Side-chain edits in a minibinder against a phage connector protein

The target was the phage gp6-like head-tail connector protein from Listeria.

Target sequence: MSVDIEKFKSHIHFEEGMDDSLLEFYLLQATSYVKNGTGEENEQLILLVASVFYQFRVSEKELESALNALTPFFVAEVYNAESDDE

Starting binder sequence: SQKEVIVVFGAFGIVIKALIRAAEENEDDPEIKEEAEERATDAVRMLIDYIEENRNDPEVRRVVRRNRKSMIRFLEDLGISPEIIEEFKKVV

Modelled complex:
């Protein structure tokens, strides 16, 4: 993994004593998502995406569900795919 | 690159949808529901800020132009407040 957890913690100003149970999850999912979408593990983009997942405290279940429904191709697919599943 | 911009817009879409789904799953707990809806609103506002900050980036402009209708429909279908959708419309 091109981005380690300590860089992620620094990026989001994580402090000792805060709940860290999902940090590795968010970083792993962001890394996979960015790699699938761009073909490479861009550090700054991975940090940005992981911080978005963290900032809004997206549940593990809903994030995995949304990410597993994605193909590597799309603003349109992201915004439309869940409508099709209704 | 255009792929990188698409990835950023996709990440916001994922988060917004996940938060609205969390609110729907917690209809019986108003505090949890309202918190999830507020976080979804905050995520839309962050997307608005991203678009405004990068409005001179031709890659961002291209993604916005191509997906304006789809993004607006997405927010409407999720029940995002009309006030926030109007703010979004001003930047796309």
């Amino acid at each position: 993994m091109s981005v380690d957890i300590e860089k992620f913690k620094s990026h989001i100003h994580f402090e000792e004593g805060m709940d860290d149970s999902l940090l590795e999850f968010y970083l792993l999912q962001a890394t996979s998502y960015v790699k699938n979408g761009t073909g490479e593990e861009n550090e700054q983009l991975i940090l940005l995406v992981a911080s978005v997942f963290y900032q809004f405290r997206v549940s593990e279940k809903e994030l995995e569900s949304a990410l597993n429904a994605l193909t590597p191709f799309f603003v349109a697919e992201v915004y439309n795919a869940e409508s099709d599943d209704e | 690159s255009q792929k990188e911009v698409i990835v950023v817009f996709g990440a916001f879409g994922i988060v917004i949808k996940a938060l609205i789904r969390a609110a729907e799953e917690n209809e019986d707990d108003p505090e949890i529901k309202e918190e999830a809806e507020e976080r979804a609103t905050d995520a839309v506002r962050m997307l608005i800020d991203y678009i405004e900050e990068n409005r001179n980036d031709p890659e961002v402009r291209r993604v916005v132009r191509r997906n304006r209708k789809s993004m607006i429909r997405f927010l409407e279908d999720l029940g995002i407040s009309p006030e926030i959708i109007e703010e979004f419309k001003k930047v796309v």

Every structure and every change in binding described here was computed, not measured.

The first step, Asp42→Asn in the binder's second helix, left the ranking about where it was. The aspartate had rested against target Phe56, whereas the asparagine only grazed it, and the binder shifted on the target. Removing the charge brought no evident benefit, so the starting design remained the current lead.

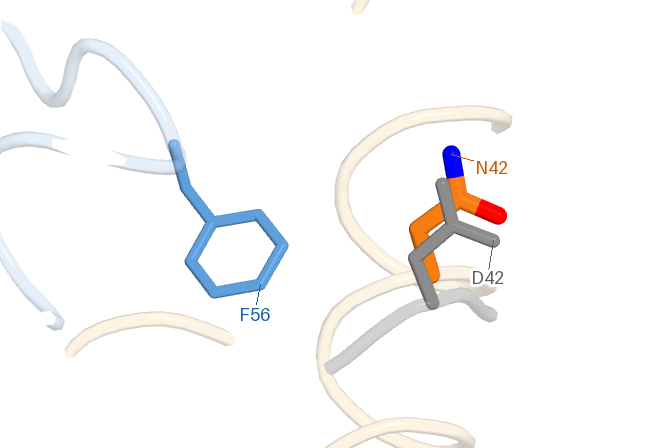
Asp42→Asn beside target Phe56, with the old side chain in gray, the new one in orange and the target in blue. Each close-up shows one of several predicted models, with close polar atoms joined by dashes; the description keeps to bonds found in a majority of the models.

Gly13→Leu, in the first helix, ranked far higher and was carried forward. Glycine had only brushed target Val78 and Tyr79, while leucine packed against target Phe74, probably supplying nonpolar surface that had been missing. The binder also resettled: its Lys3 reached target Val78, and its Ile6 moved from target Val75 to Glu77 and Val78.

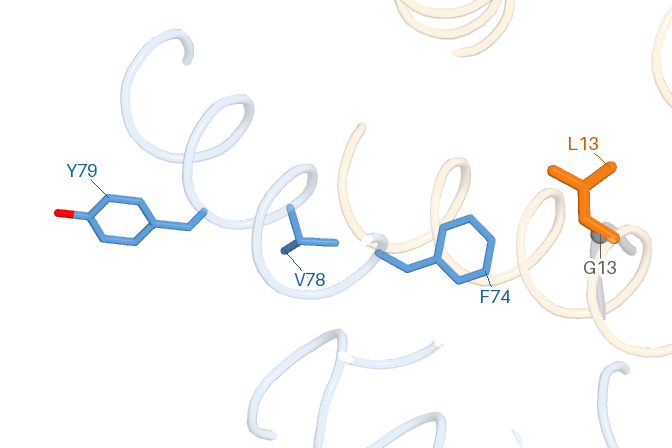
Gly13→Leu with target Phe74, Val78 and Tyr79.

With Ile14→Tyr, one position along, predicted affinity was far lower than the current lead's. Isoleucine had touched target Tyr33, Ala66, Leu67, Leu70 and Phe74, and tyrosine kept only Ala66 and Leu70. A long, flat ring with a polar tip apparently fitted this hydrophobic patch less well than a compact, branched chain.

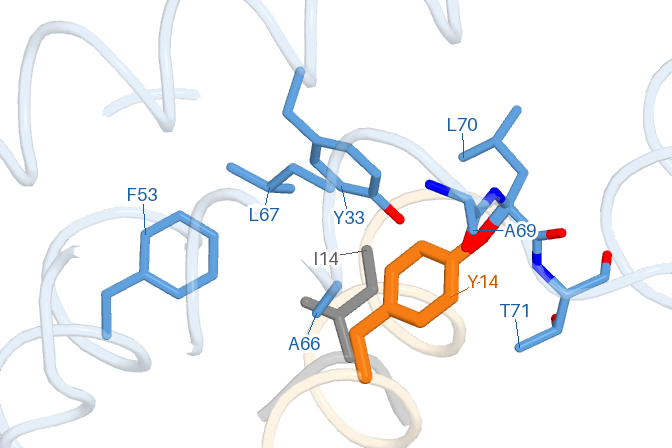
Ile14→Tyr among target Tyr33, Ala66, Leu67 and Leu70.

The next step changed the binder's own residue 74, in the third helix. Phe74→Met ranked higher and became the current lead. The ring had lain against target Leu70; methionine met target Phe73 instead, and binder Ile6 gained contact with target Phe74. The flexible chain may have let the surrounding nonpolar groups settle together more closely.

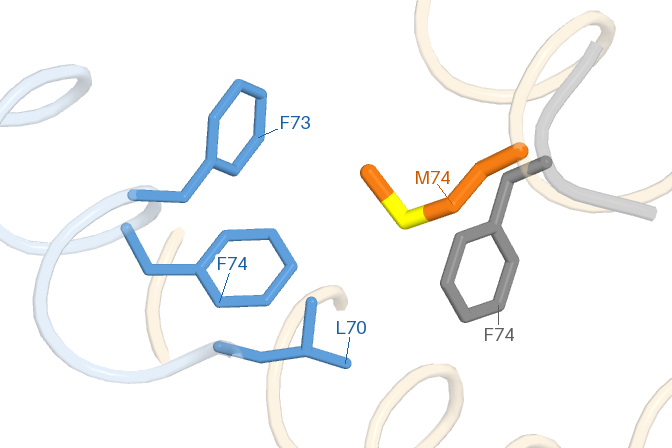
Binder Phe74→Met near target Leu70, Phe73 and Phe74.

Back in the first helix, Val7→Gln ranked lower. Glutamine preserved the backbone hydrogen bond to target Tyr33 and the packing with Tyr33, Gly37 and Leu45, and it also reached Thr38. The likely cost was placing an amide in largely nonpolar surroundings, where it would give up water without gaining a new hydrogen bond.

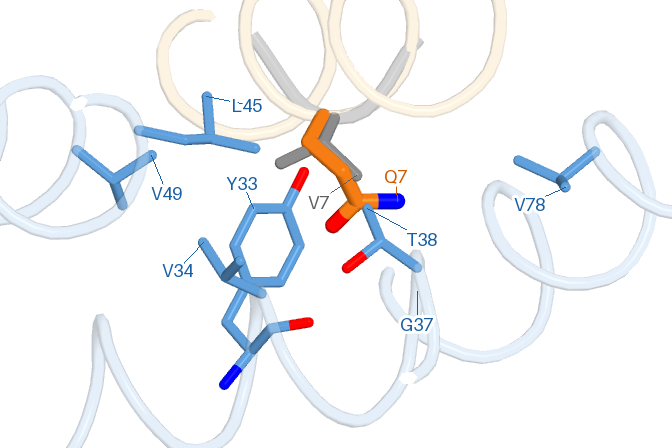
Val7→Gln with target Tyr33, Gly37, Thr38 and Leu45.

Predicted affinity was also lower for the neighboring edit, Ile6→Leu. Leucine still touched target Glu77 and Val78 but lost target Phe74. Since the two side chains are isomers of similar hydrophobicity, the difference probably came from shape, with isoleucine branching closer to the backbone.

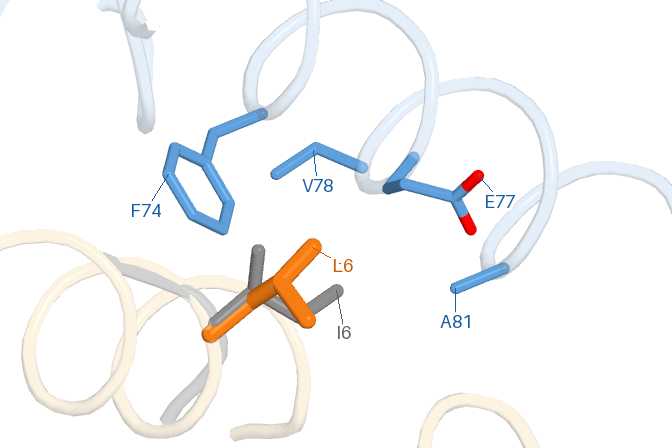
Ile6→Leu beside target Phe74, Glu77 and Val78.

Glu4→Val, near the start of the first helix, ranked higher and joined Leu13 and Met74 in the current lead. Glutamate had hydrogen-bonded to target Asn42 and leaned on Leu45, and valine retained only the Leu45 contact. A nonpolar partner for that leucine seems to have been worth more than the hydrogen bond, for which water can compete.

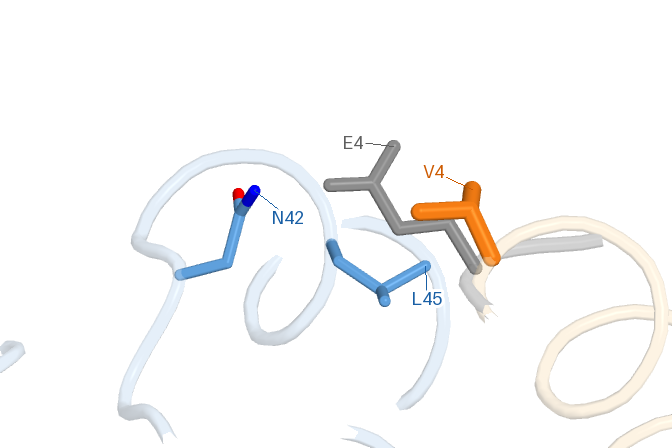
Glu4→Val next to target Asn42 and Leu45.

Ala11→Leu, midway along that helix, gave a lower predicted affinity. Leucine kept alanine's backbone hydrogen bond to target Tyr33 and its contact with Val49, and added Val52 and Phe53. However, binder Gln2 lost its hydrogen bond to target Asp85, and binder Lys3 lost target Val78 and a salt bridge to Glu82. The added bulk may have levered the end of the helix away.

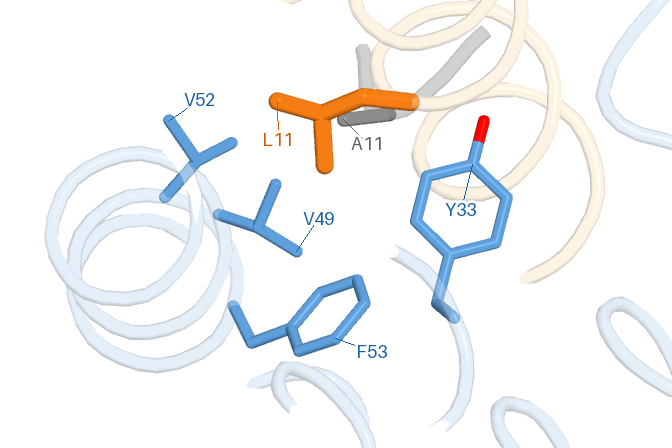
Ala11→Leu among target Tyr33, Val49, Val52 and Phe53.

A turn farther on, Val15→Glu ranked far lower than the current lead. Both side chains sat against target Val52, Phe53, Phe56 and Val58, so the neighbors were the same and the chemistry was different. Burying a carboxylate among these hydrophobic residues, none of which can offset its charge, was the probable penalty.

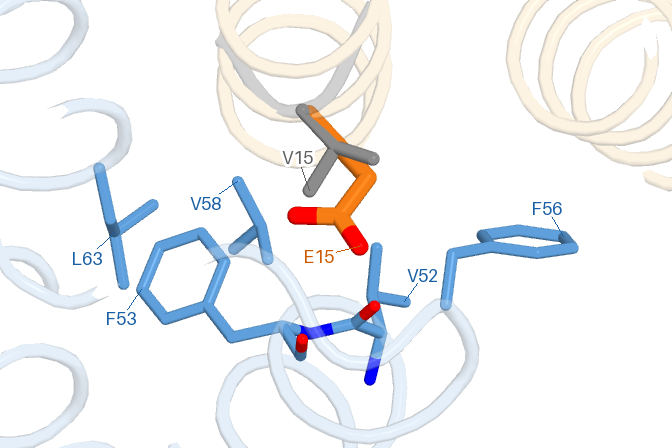
Val15→Glu with target Val52, Phe53, Phe56 and Val58.

Asp42→Lys, in the second helix, left predicted affinity essentially unchanged and was not kept. By this step the aspartate made only glancing contact with target Phe56, as did the lysine. Negative, neutral and positive residues had now fared alike here, suggesting a position at the margin of the interface.

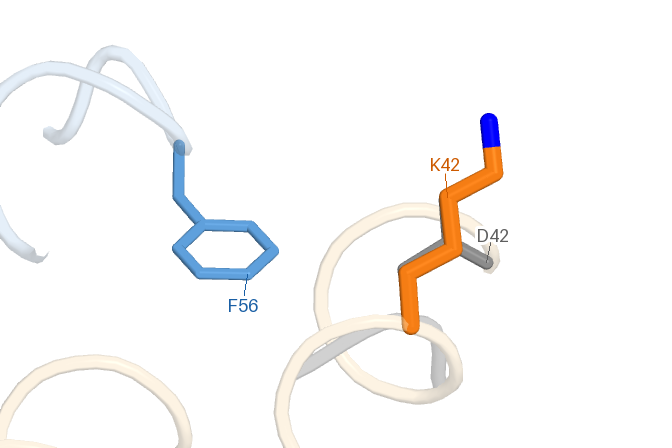
Asp42→Lys near target Phe56.

The first-helix edit Ala18→Lys ranked far lower. Alanine had nestled against target Val58 and Glu62, but the lysine variant could not be placed reliably, so its contacts could not explain the result. Although lysine can pair with glutamate, there may have been too little room for so long a chain.

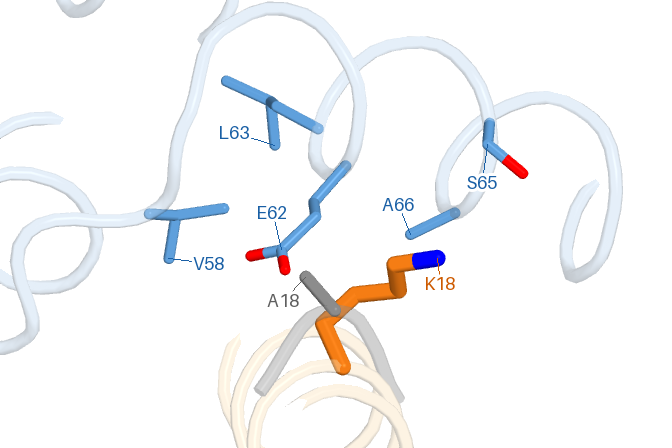
Ala18→Lys with target Val58, Glu62, Leu63 and Ala66.

For Gly10→Arg, in the same helix, predicted affinity was far lower. Glycine had scarcely met target Tyr33 and Phe74. Arginine lay against target Tyr33, Leu70, Phe73 and Phe74, and hydrogen-bonded to Tyr33 and to the backbone of Thr71 and Phe73, while binder Gln2 lost its bond to target Asp85. The new contacts presumably could not repay the cost of fitting a large, charged group into a tight, nonpolar space.

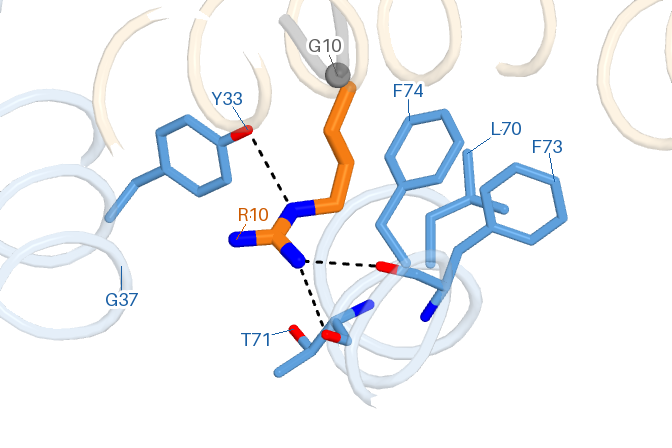
Gly10→Arg among target Tyr33, Leu70, Thr71, Phe73 and Phe74.

Lys3→Trp, close to the binder's N-terminus, ranked far lower too. Tryptophan held on to target Thr38 and Val78 and reached Leu45, but gave up lysine's salt bridge with Glu82. Binder Val4 meanwhile lost target Leu45, and binder Val7 lost target Gly37. Both the missing charge and crowding by the large ring could have contributed.

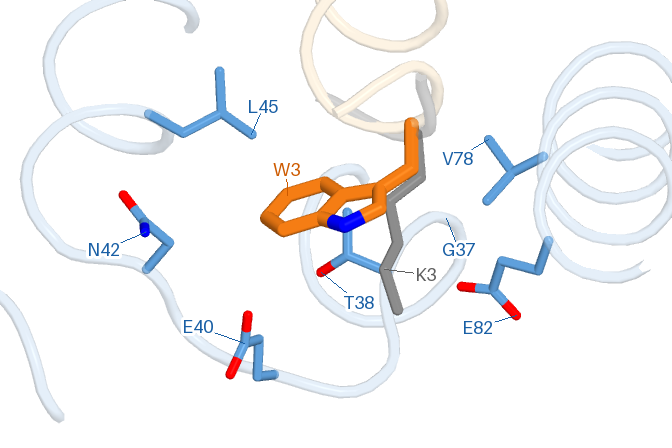
Lys3→Trp beside target Thr38, Leu45, Val78 and Glu82.

Later in the first helix, Lys17→Ile made predicted affinity much lower. Either residue touched target Ala66 and Leu70, so the local contacts offered no explanation. Farther away, binder Gln2 lost its bond to target Asp85, and binder Lys3 and Ile6 both came off target Val78, hinting at a change in how the helix was seated.

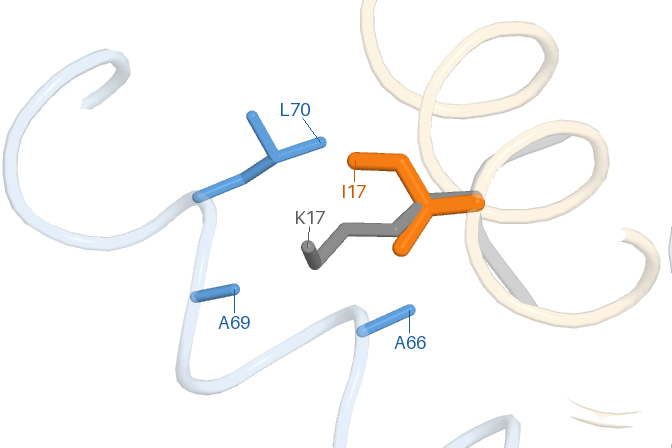
Lys17→Ile with target Ala66, Ala69 and Leu70.

The design with Leu19→Met, also in the first helix, ranked far lower. Leucine had spanned target Phe56 and Val58, whereas methionine reached only Val58. Binder Ile6 and Leu13 also lost target Phe74, and binder Ala18 lost target Val58. Leucine's branched tip probably gave a fit that an unbranched chain of similar size could not reproduce.

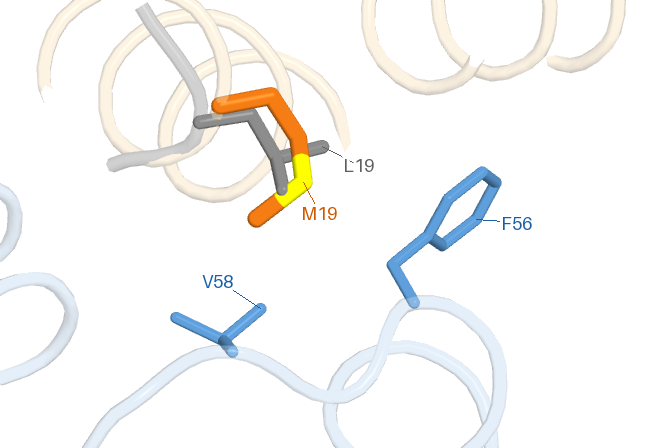
Leu19→Met next to target Phe56 and Val58.

One residue back, Ala18→Val had a far lower predicted affinity than the current lead. Valine touched target Val58 and Glu62 just as alanine had, but binder Ile14 lost target Leu67, binder Lys17 lost target Ala66, and binder Gln2 lost its bond to target Asp85. Even this modest increase in size may have pushed the helix outward.

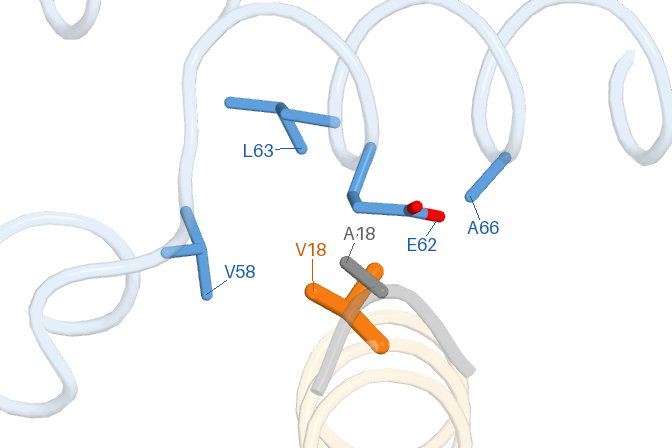
Ala18→Val near target Val58, Glu62, Leu63 and Ala66.

Ala18→Tyr likewise ranked far lower. Contact with target Val58 and Glu62 persisted, but binder Val15 parted from target Val58, binder Leu13 from target Phe74, and binder Gln2 from target Asp85. With charged, branched and aromatic replacements all faring poorly, limited space was the simplest shared explanation.

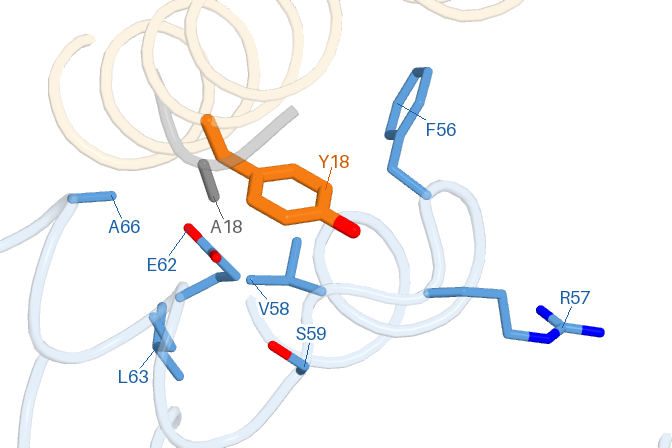
Ala18→Tyr with target Phe56, Val58, Glu62 and Leu63.

Early in the first helix, Ile6→Trp ranked lower. Tryptophan kept target Phe74 and Glu77, added Phe73 and hydrogen-bonded to the Phe74 backbone, but it lost Val78. Neither leucine nor tryptophan had bridged target Phe74 and Val78 as isoleucine did, which may be why isoleucine was preferred.

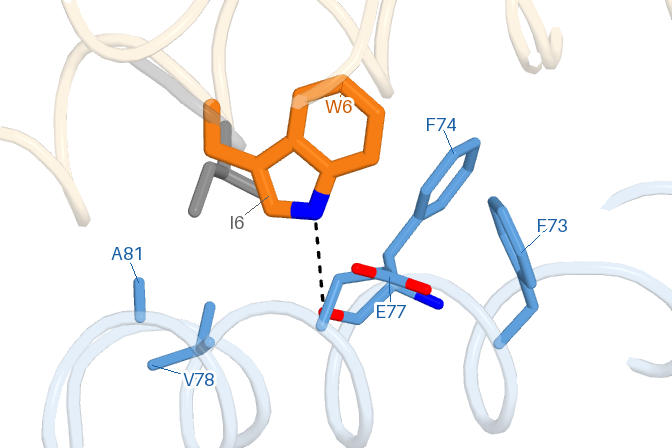
Ile6→Trp among target Phe73, Phe74, Glu77 and Val78.

The best design overall carried Gly13→Leu, Phe74→Met and Glu4→Val. It ranked far higher than the starting design, and its interface was predicted with confidence.

Final binder sequence: SQKVVIVVFGAFLIVIKALIRAAEENEDDPEIKEEAEERATDAVRMLIDYIEENRNDPEVRRVVRRNRKSMIRMLEDLGISPEIIEEFKKVV

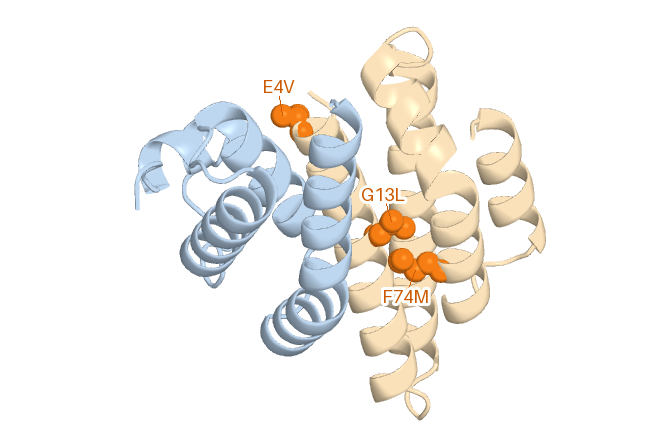
The whole final complex, with the target in pale blue, the binder in pale orange and the side chains that differ from the start as orange spheres.

Against this target, the predictions favored a first helix with a closely fitted hydrophobic face. That meant binder Val4 and Val7 against target Leu45, binder Ile6 across target Phe74 and Val78, and binder Leu13 on target Phe74. Farther along, they favored binder Ile14 among target Tyr33, Leu67 and Leu70, and binder Val15 and Leu19 against target Phe56 and Val58. In the third helix, a flexible methionine at binder position 74, touching target Phe73, was preferred to phenylalanine.

Between those branched side chains, the predictions favored keeping binder Gly10, Ala11 and Ala18 small. They also preferred lysine at binder position 3, where it paired with target Glu82, and at position 17, for less clear reasons. Position 42 tolerated every charge tried. The things to avoid were polar or charged groups on the hydrophobic face, extra bulk at the small positions, and changes of shape at binder positions 6, 14 and 19. Several larger side chains touched more of the target and still had lower predicted affinity, so an edit was best judged by its chemistry and by the fit of the whole helix.